# A minibinder at the tryptophan loop of an mRNA interferase

A tryptophan on a loop marks this site on the target, an mRNA interferase from Cyanobacteriota. Just before it in the chain, a short helix presents a valine and a phenylalanine.

Target sequence: MRRGEIWLYNADPTVGDEISKTRPCIIVNNDDIGTLRLKVIVPITGWNEVFAQVPWMIRIEPTAENNLSKLSTADTFQIRSVSQQRLIKQVGTVSEEIMKEISNALAIVLNIK

Starting minibinder, 63 residues: DNIEERIKRFPSKRVRRQLRFLREQGLSEKYMRSLIELGEEDPERFERVLEYFVNKAKRRLSQ

The two are predicted to dock like this:
Amino acid sequence: MRRGEIWLYNADPTVGDEISKTRPCIIVNNDDIGTLRLKVIVPITGWNEVFAQVPWMIRIEPTAENNLSKLSTADTFQIRSVSQQRLIKQVGTVSEEIMKEISNALAIVLNIK
Amino acid sequence: DNIEERIKRFPSKRVRRQLRFLREQGLSEKYMRSLIELGEEDPERFERVLEYFVNKAKRRLSQ
């Protein structure tokens, strides 16, 4: 599990009659952060046209490397720390360009100069 | 569907007021439809995006 990989993860159960669903996410933590069993992830969701106006939403087009089936979004406001046990299966990787866009968006979210 | 009819379907009075406000402030019909669709499909993301647009519009009015 390394920075830039896309994994399916077991998200928290939804309210109501829903079974917990798997969702794609991007691993964004520094690979040199040792022996921790936690990963920091950014969830992936579908693209919505309104997100073009939202500074923390990063558009991701499908590629052979990322193996996404449709226009997608990295929602950097939803960054979270999760147990590695929630990470089920690697499905691909994002480009270094997308990782730079994600990092820039996280700087906005976290108010980093 | 008519944008107003879709706005009426939202159960929250606050949400309906905020969507009407954004429309009155000139958010395009295209973005209004996309925002409404988000609210129908992903309410949690919708709330954060809605708040962002409302706050941005209010800041413009106060300048």

The structures and binding effects described here may be plausible, but all are computed rather than measured.

Residues belong to the binder unless marked as the target's. On helix 3, Lys30, Tyr31, Ser34 and Leu38 cover the stretch from target Asn48 to Gln53. On helix 4, Arg45 forms a salt bridge with target Asp75, Arg48 meets target Phe77, and Tyr52 lies against target Pro55 and the tryptophan, Trp56. Val49 and Phe53 share target Val54. Each mutant is made from, and compared with, the current lead, initially this design.

## The contact faces of helices 3 and 4

Leu38→Glu + Asp42→Thr + Arg48→Lys + Phe53→Tyr ranks far lower. No reliable complex emerges. Placing a carboxylate where leucine covered target Phe51 is a plausible cost, though the swaps cannot be separated.

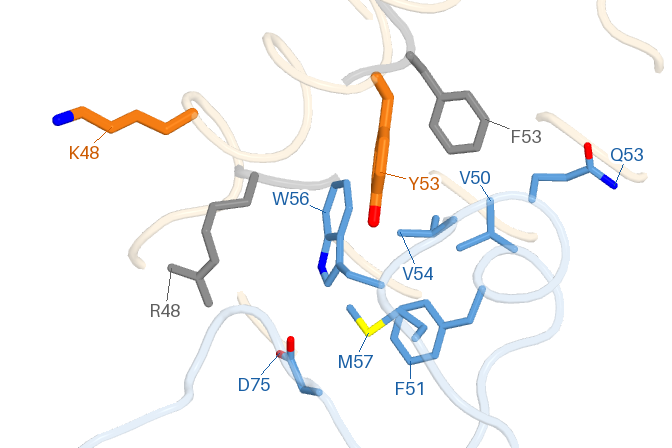
Phe53→Tyr and Arg48→Lys laid onto the earlier pose near target Val50, Val54 and Trp56, with old side chains gray, new ones orange and target residues blue. Here and below, any dashes link polar atoms that lie close in one sampled model; the description keeps to bonds found in a majority of the models.

Ser34→His + Arg45→His also ranks far worse. His34 loses the backbone hydrogen bond to target Asn48, and His45 trades the salt bridge for hydrogen bonds to target Asp75 and Gln78. New packing appears elsewhere, but the rigid rings may fit poorly.

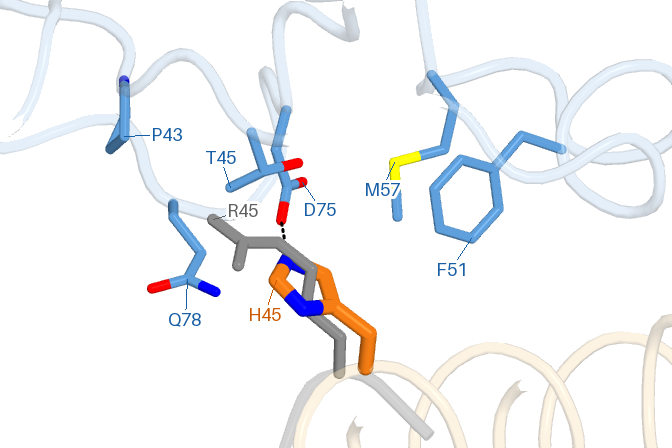
Arg45→His among target Thr45, Met57, Asp75 and Gln78.

With Ser34→Ala + Arg48→Tyr, the modelled interface improves, and both swaps carry forward. Ala34 keeps the backbone bond and adds contact with target Glu49. Tyr48 retains target Phe77 while reaching target Trp56 and hydrogen-bonding to target Asp75. A ring tipped with a hydroxyl seems suited to this aromatic and acidic patch, although either swap could supply the gain.

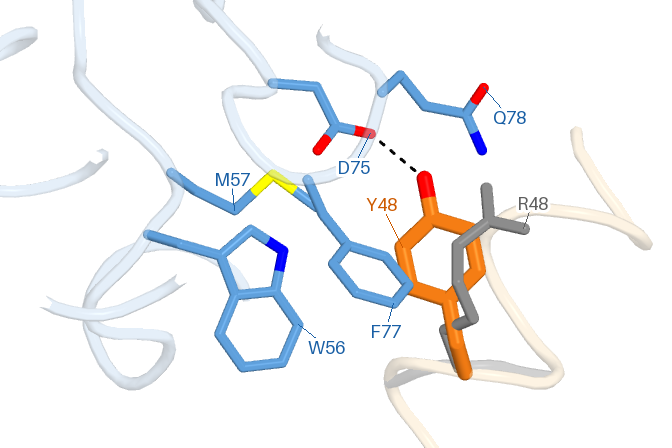
Arg48→Tyr beside target Trp56, Asp75 and Phe77.

Tyr31→Asn + Tyr48→Arg is predicted to bind worse. The short asparagine gives up most of Tyr31's packing and its hydrogen bond to target Gln53. Arg48 reaches only target Phe77, so both helices lose contact.

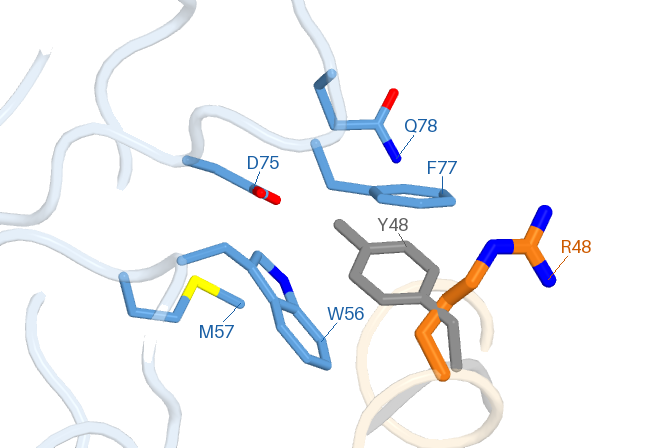
Tyr48→Arg near target Trp56, Asp75 and Phe77.

Predicted affinity is far lower for Glu44→Ile + Phe53→Glu, which has no dependable placement. Glu44 only grazed target Gln78, whereas Phe53 covered target Val50, Gln53 and Val54. A charge beside those valines is the likelier problem.

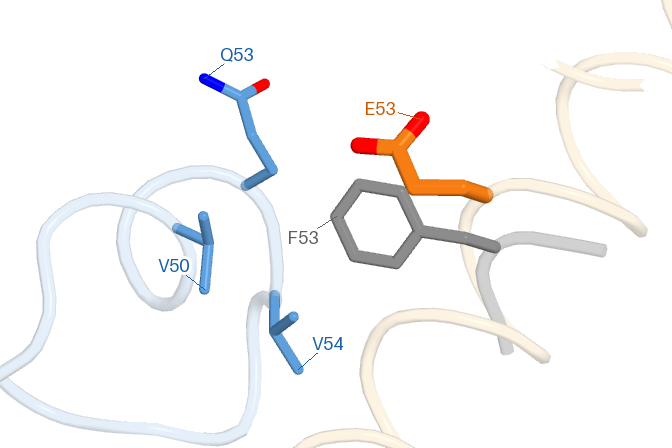
Phe53→Glu facing target Val50, Gln53 and Val54.

## Around target Phe51 and Asp75

Arg45→Pro + Tyr52→Phe ranks lower. Phe52 preserves the contacts with target Pro55 and Trp56, but Pro45 loses the salt bridge and scarcely reaches the target. Proline also lacks a backbone NH and may disturb helix 4.

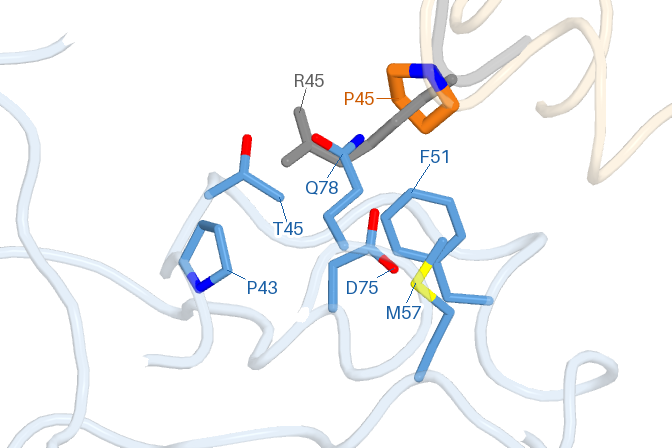
Arg45→Pro near target Met57, Asp75 and Gln78.

The mutant Tyr31→Arg + Ala34→Thr + Arg45→Tyr + Phe53→Leu ranks far worse. It alters contact residues on both helices, and without a trustworthy pose the loss cannot be traced to any one.

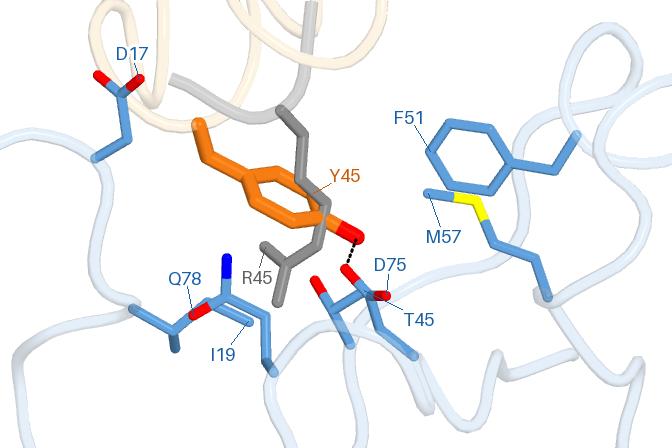
Arg45→Tyr among target Thr45, Phe51, Met57 and Asp75.

Arg45→Met alone ranks higher and becomes the current lead. Methionine gives up the salt bridge and, of arginine's packing partners, keeps only target Phe51. Tyr48 leaves target Phe77, gaining a hydrogen bond to target Trp56 and contact with target Met57, while Leu38 reaches target Asn48. A flexible, nonpolar chain may suit the phenyl ring and let its neighbours settle.

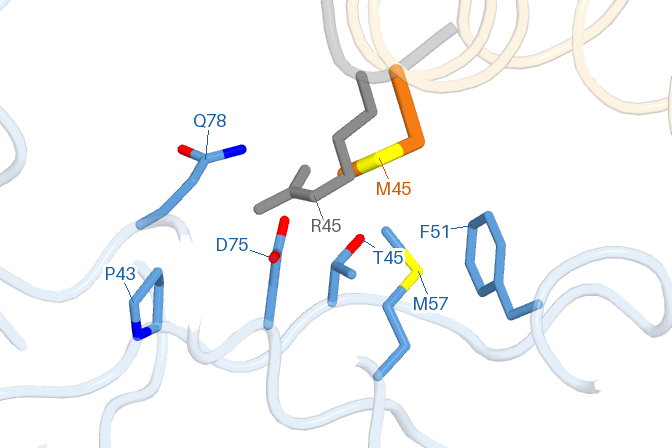
Arg45→Met beside target Phe51, Met57 and Asp75.

With Leu38→Ile, the modelled interface deteriorates sharply. Isoleucine still meets target Asn48 and Phe51, but Ala34 loses target Val50, and Tyr48 exchanges its newly gained contacts for target Phe77 and Gln78. Branching next to the backbone may shift how the helices sit, even with side-chain size unchanged.

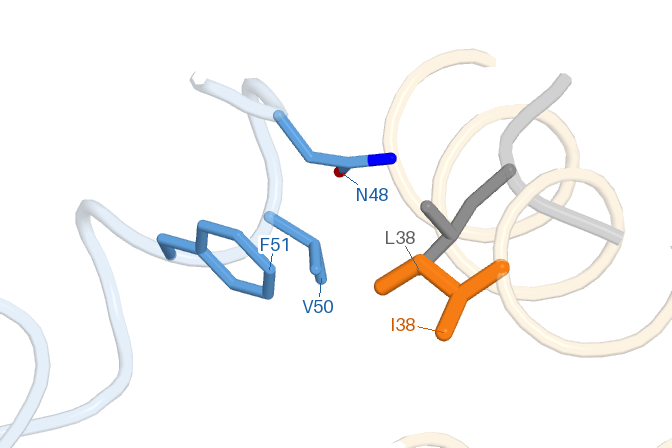
Leu38→Ile against target Asn48, Val50 and Phe51.

## Helix 4 and the target's Gln53 to Trp56 stretch

Ser62→Ala ranks about the same and is not kept. Neither side chain makes lasting contact with the target from this end of the helix.

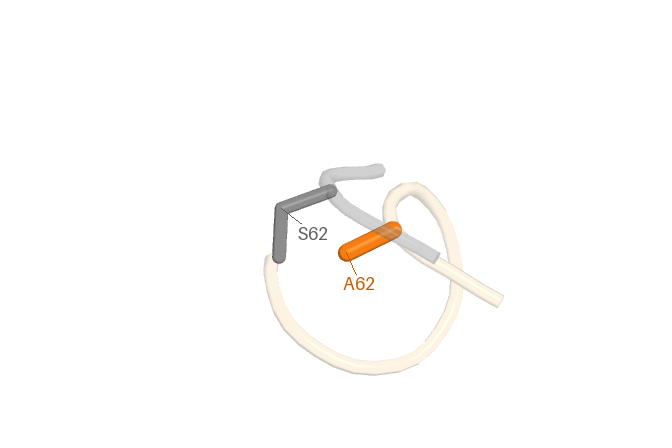
Ser62→Ala, with no target residue near enough to draw.

Tyr52→Phe + Phe53→Leu + Asn55→Gly + Lys56→Arg is predicted to bind better, and all four swaps join the current lead. Lys56 only brushed target Gln53, whereas Arg56 hydrogen-bonds to both its backbone and side chain, as Tyr31 loses its own bond there and gains target Ala52. Phe52 keeps target Val54, Pro55 and Trp56, Leu53 touches less than phenylalanine did, and position 55 stays out of contact. Arginine's broad donor group is an attractive explanation, but no mutant isolates it.

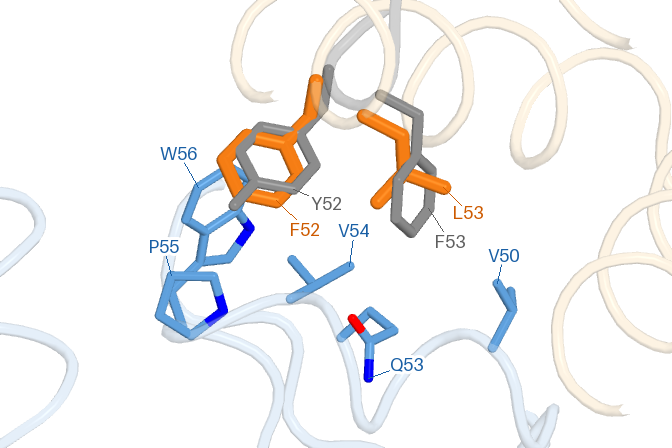
Tyr52→Phe and Phe53→Leu along target Gln53, Val54, Pro55 and Trp56.

Ala34→Ser + Met45→Glu + Phe52→Tyr + Leu53→Phe ranks far lower. Three swaps restore starting residues that still make contact. The newcomer, Glu45, sits close to the like-charged target Asp75, and Tyr48 loses packing against target Met57 and Asp75. Repulsion probably contributes.

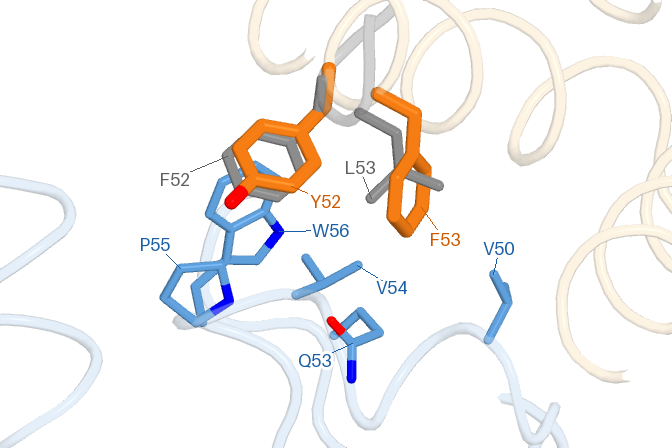
Phe52→Tyr and Leu53→Phe near target Val50, Val54 and Trp56.

For Lys30→Arg + Leu35→Phe + Tyr48→Trp + Leu53→Arg, predicted affinity is far lower, and the binding mode is uncertain. Possible costs include the lost Tyr48 hydroxyl and the added bulk and charge near target Val50.

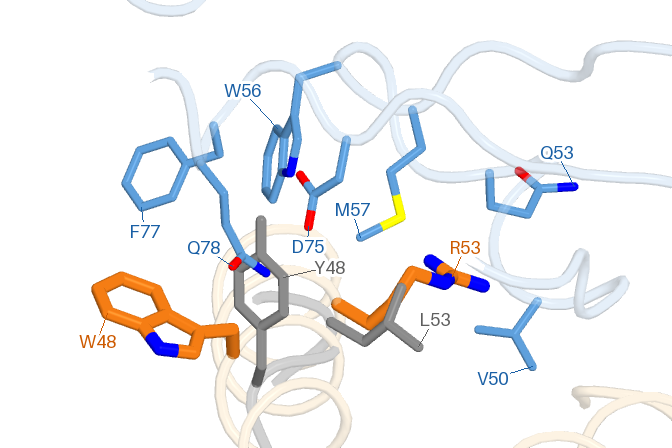
Tyr48→Trp and Leu53→Arg with target Val50, Gln53, Trp56 and Asp75.

Tyr48→Arg + Val49→Trp + Phe52→Tyr + Arg56→His likewise ranks far worse, with no convincing pose. Tryptophan may be too large where Val49 met target Phe51, and histidine may fall short of target Gln53.

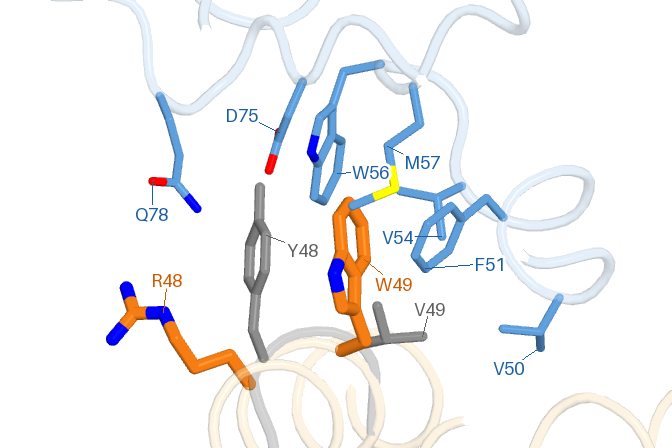
Tyr48→Arg and Val49→Trp laid onto the earlier pose near target Phe51, Trp56 and Asp75.

Leu53→Thr is predicted to bind far worse. Leucine only skims target Val50 and Gln53, so the loss of its own contacts hardly explains the drop. However, Tyr31 also loses target Ala52, and Ala34 loses target Glu49 and Val50. Leucine may support the helix pair in a way that a small, polar, β-branched residue cannot.

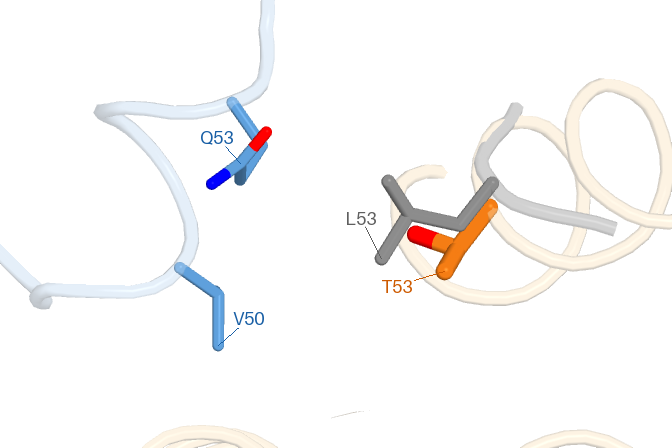
Leu53→Thr near target Val50 and Gln53.

Tyr48→Arg + Phe52→Tyr leaves the ranking essentially unchanged, and the current lead stays. Arg48 replaces tyrosine's contacts with a salt bridge to target Asp75 and packing against target Gln78, which may compensate. Tyr52 covers the same residues as phenylalanine. This hints that Tyr31→Asn mattered in the earlier mutant with Tyr48→Arg, though the backgrounds differ.

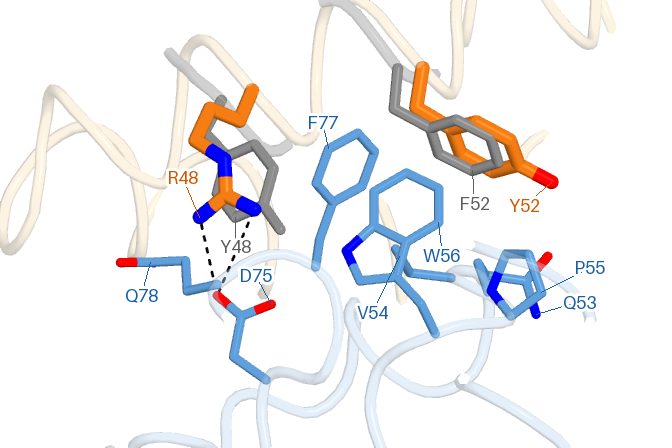
Tyr48→Arg and Phe52→Tyr beside target Pro55, Trp56, Asp75 and Gln78.

The modelled interface deteriorates greatly with Phe52→Asn. Asparagine keeps target Trp56 but loses target Val54 and Pro55, and Arg56 loses its bond to the side chain of target Gln53. This nonpolar patch appears to need the breadth of a ring.

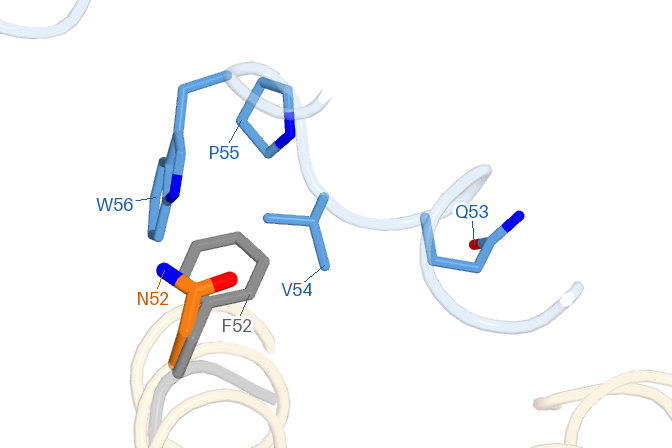
Phe52→Asn against target Val54, Pro55 and Trp56.

## The helix 3 edge and the tryptophan loop

Lys30→Glu + Leu35→Phe + Phe52→Gly + Leu53→Ser ranks far lower and cannot be placed reliably. It removes nonpolar bulk at positions 52 and 53, each sensitive on its own, and may bring a negative charge near target Glu49.

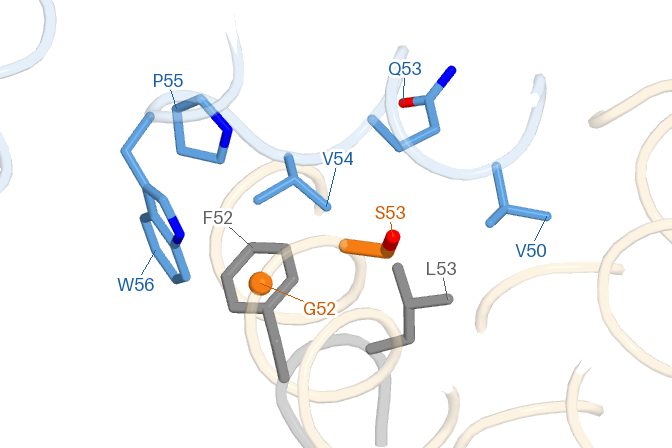
Phe52→Gly and Leu53→Ser facing target Val50, Val54, Pro55 and Trp56.

Glu5→Arg + Glu29→Pro + Tyr31→Leu + Phe52→Tyr ranks about level with the current lead and is not adopted. Positions 5 and 29 remain off the interface, and Tyr52 preserves the ring contacts. Leu31 keeps only target Gln53, while Ala34 loses target Glu49 and Val50. The contacts do not explain why these losses cost so little.

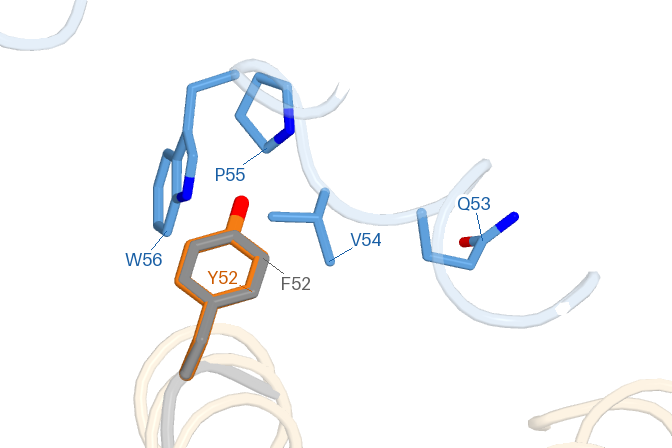
Phe52→Tyr beside target Val54, Pro55 and Trp56.

## What the site wants from a binder

The best design carries Ser34→Ala + Arg45→Met + Arg48→Tyr + Tyr52→Phe + Phe53→Leu + Asn55→Gly + Lys56→Arg. It ranks far higher than the start, and its interface is predicted with confidence.

Final sequence: DNIEERIKRFPSKRVRRQLRFLREQGLSEKYMRALIELGEEDPEMFEYVLEFLVGRAKRRLSQ

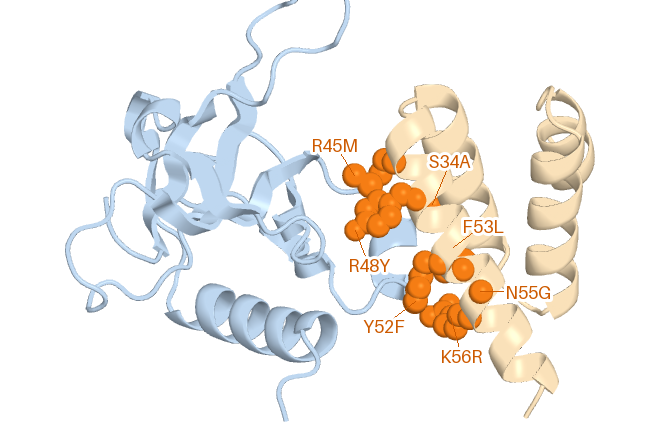
The whole final complex, with the target pale blue, the binder pale orange and side chains that differ from the start as orange spheres.

The predictions favor a nonpolar centre over target Val50 and Phe51, supplied by Tyr31, Ala34, Leu35, Leu38, Met45 and Val49. Single swaps support leucine over isoleucine at 38 and methionine over the salt-bridging arginine at 45. Less direct evidence points to a small residue at 34 and a sizeable hydrophobic one at 31. Position 52 does best with phenylalanine or tyrosine across target Val54, Pro55 and Trp56, with leucine or phenylalanine next door at 53.

At the edges, the predictions favor hydrogen-bond donors: tyrosine or, in a suitable background, arginine at 48 for target Asp75, and probably arginine at 56 for target Gln53. They disfavor β-branching at 38 and small polar residues at 52 or 53. Acidic side chains at 38, 45 or 53 also look worth avoiding, though that evidence comes only from combined swaps.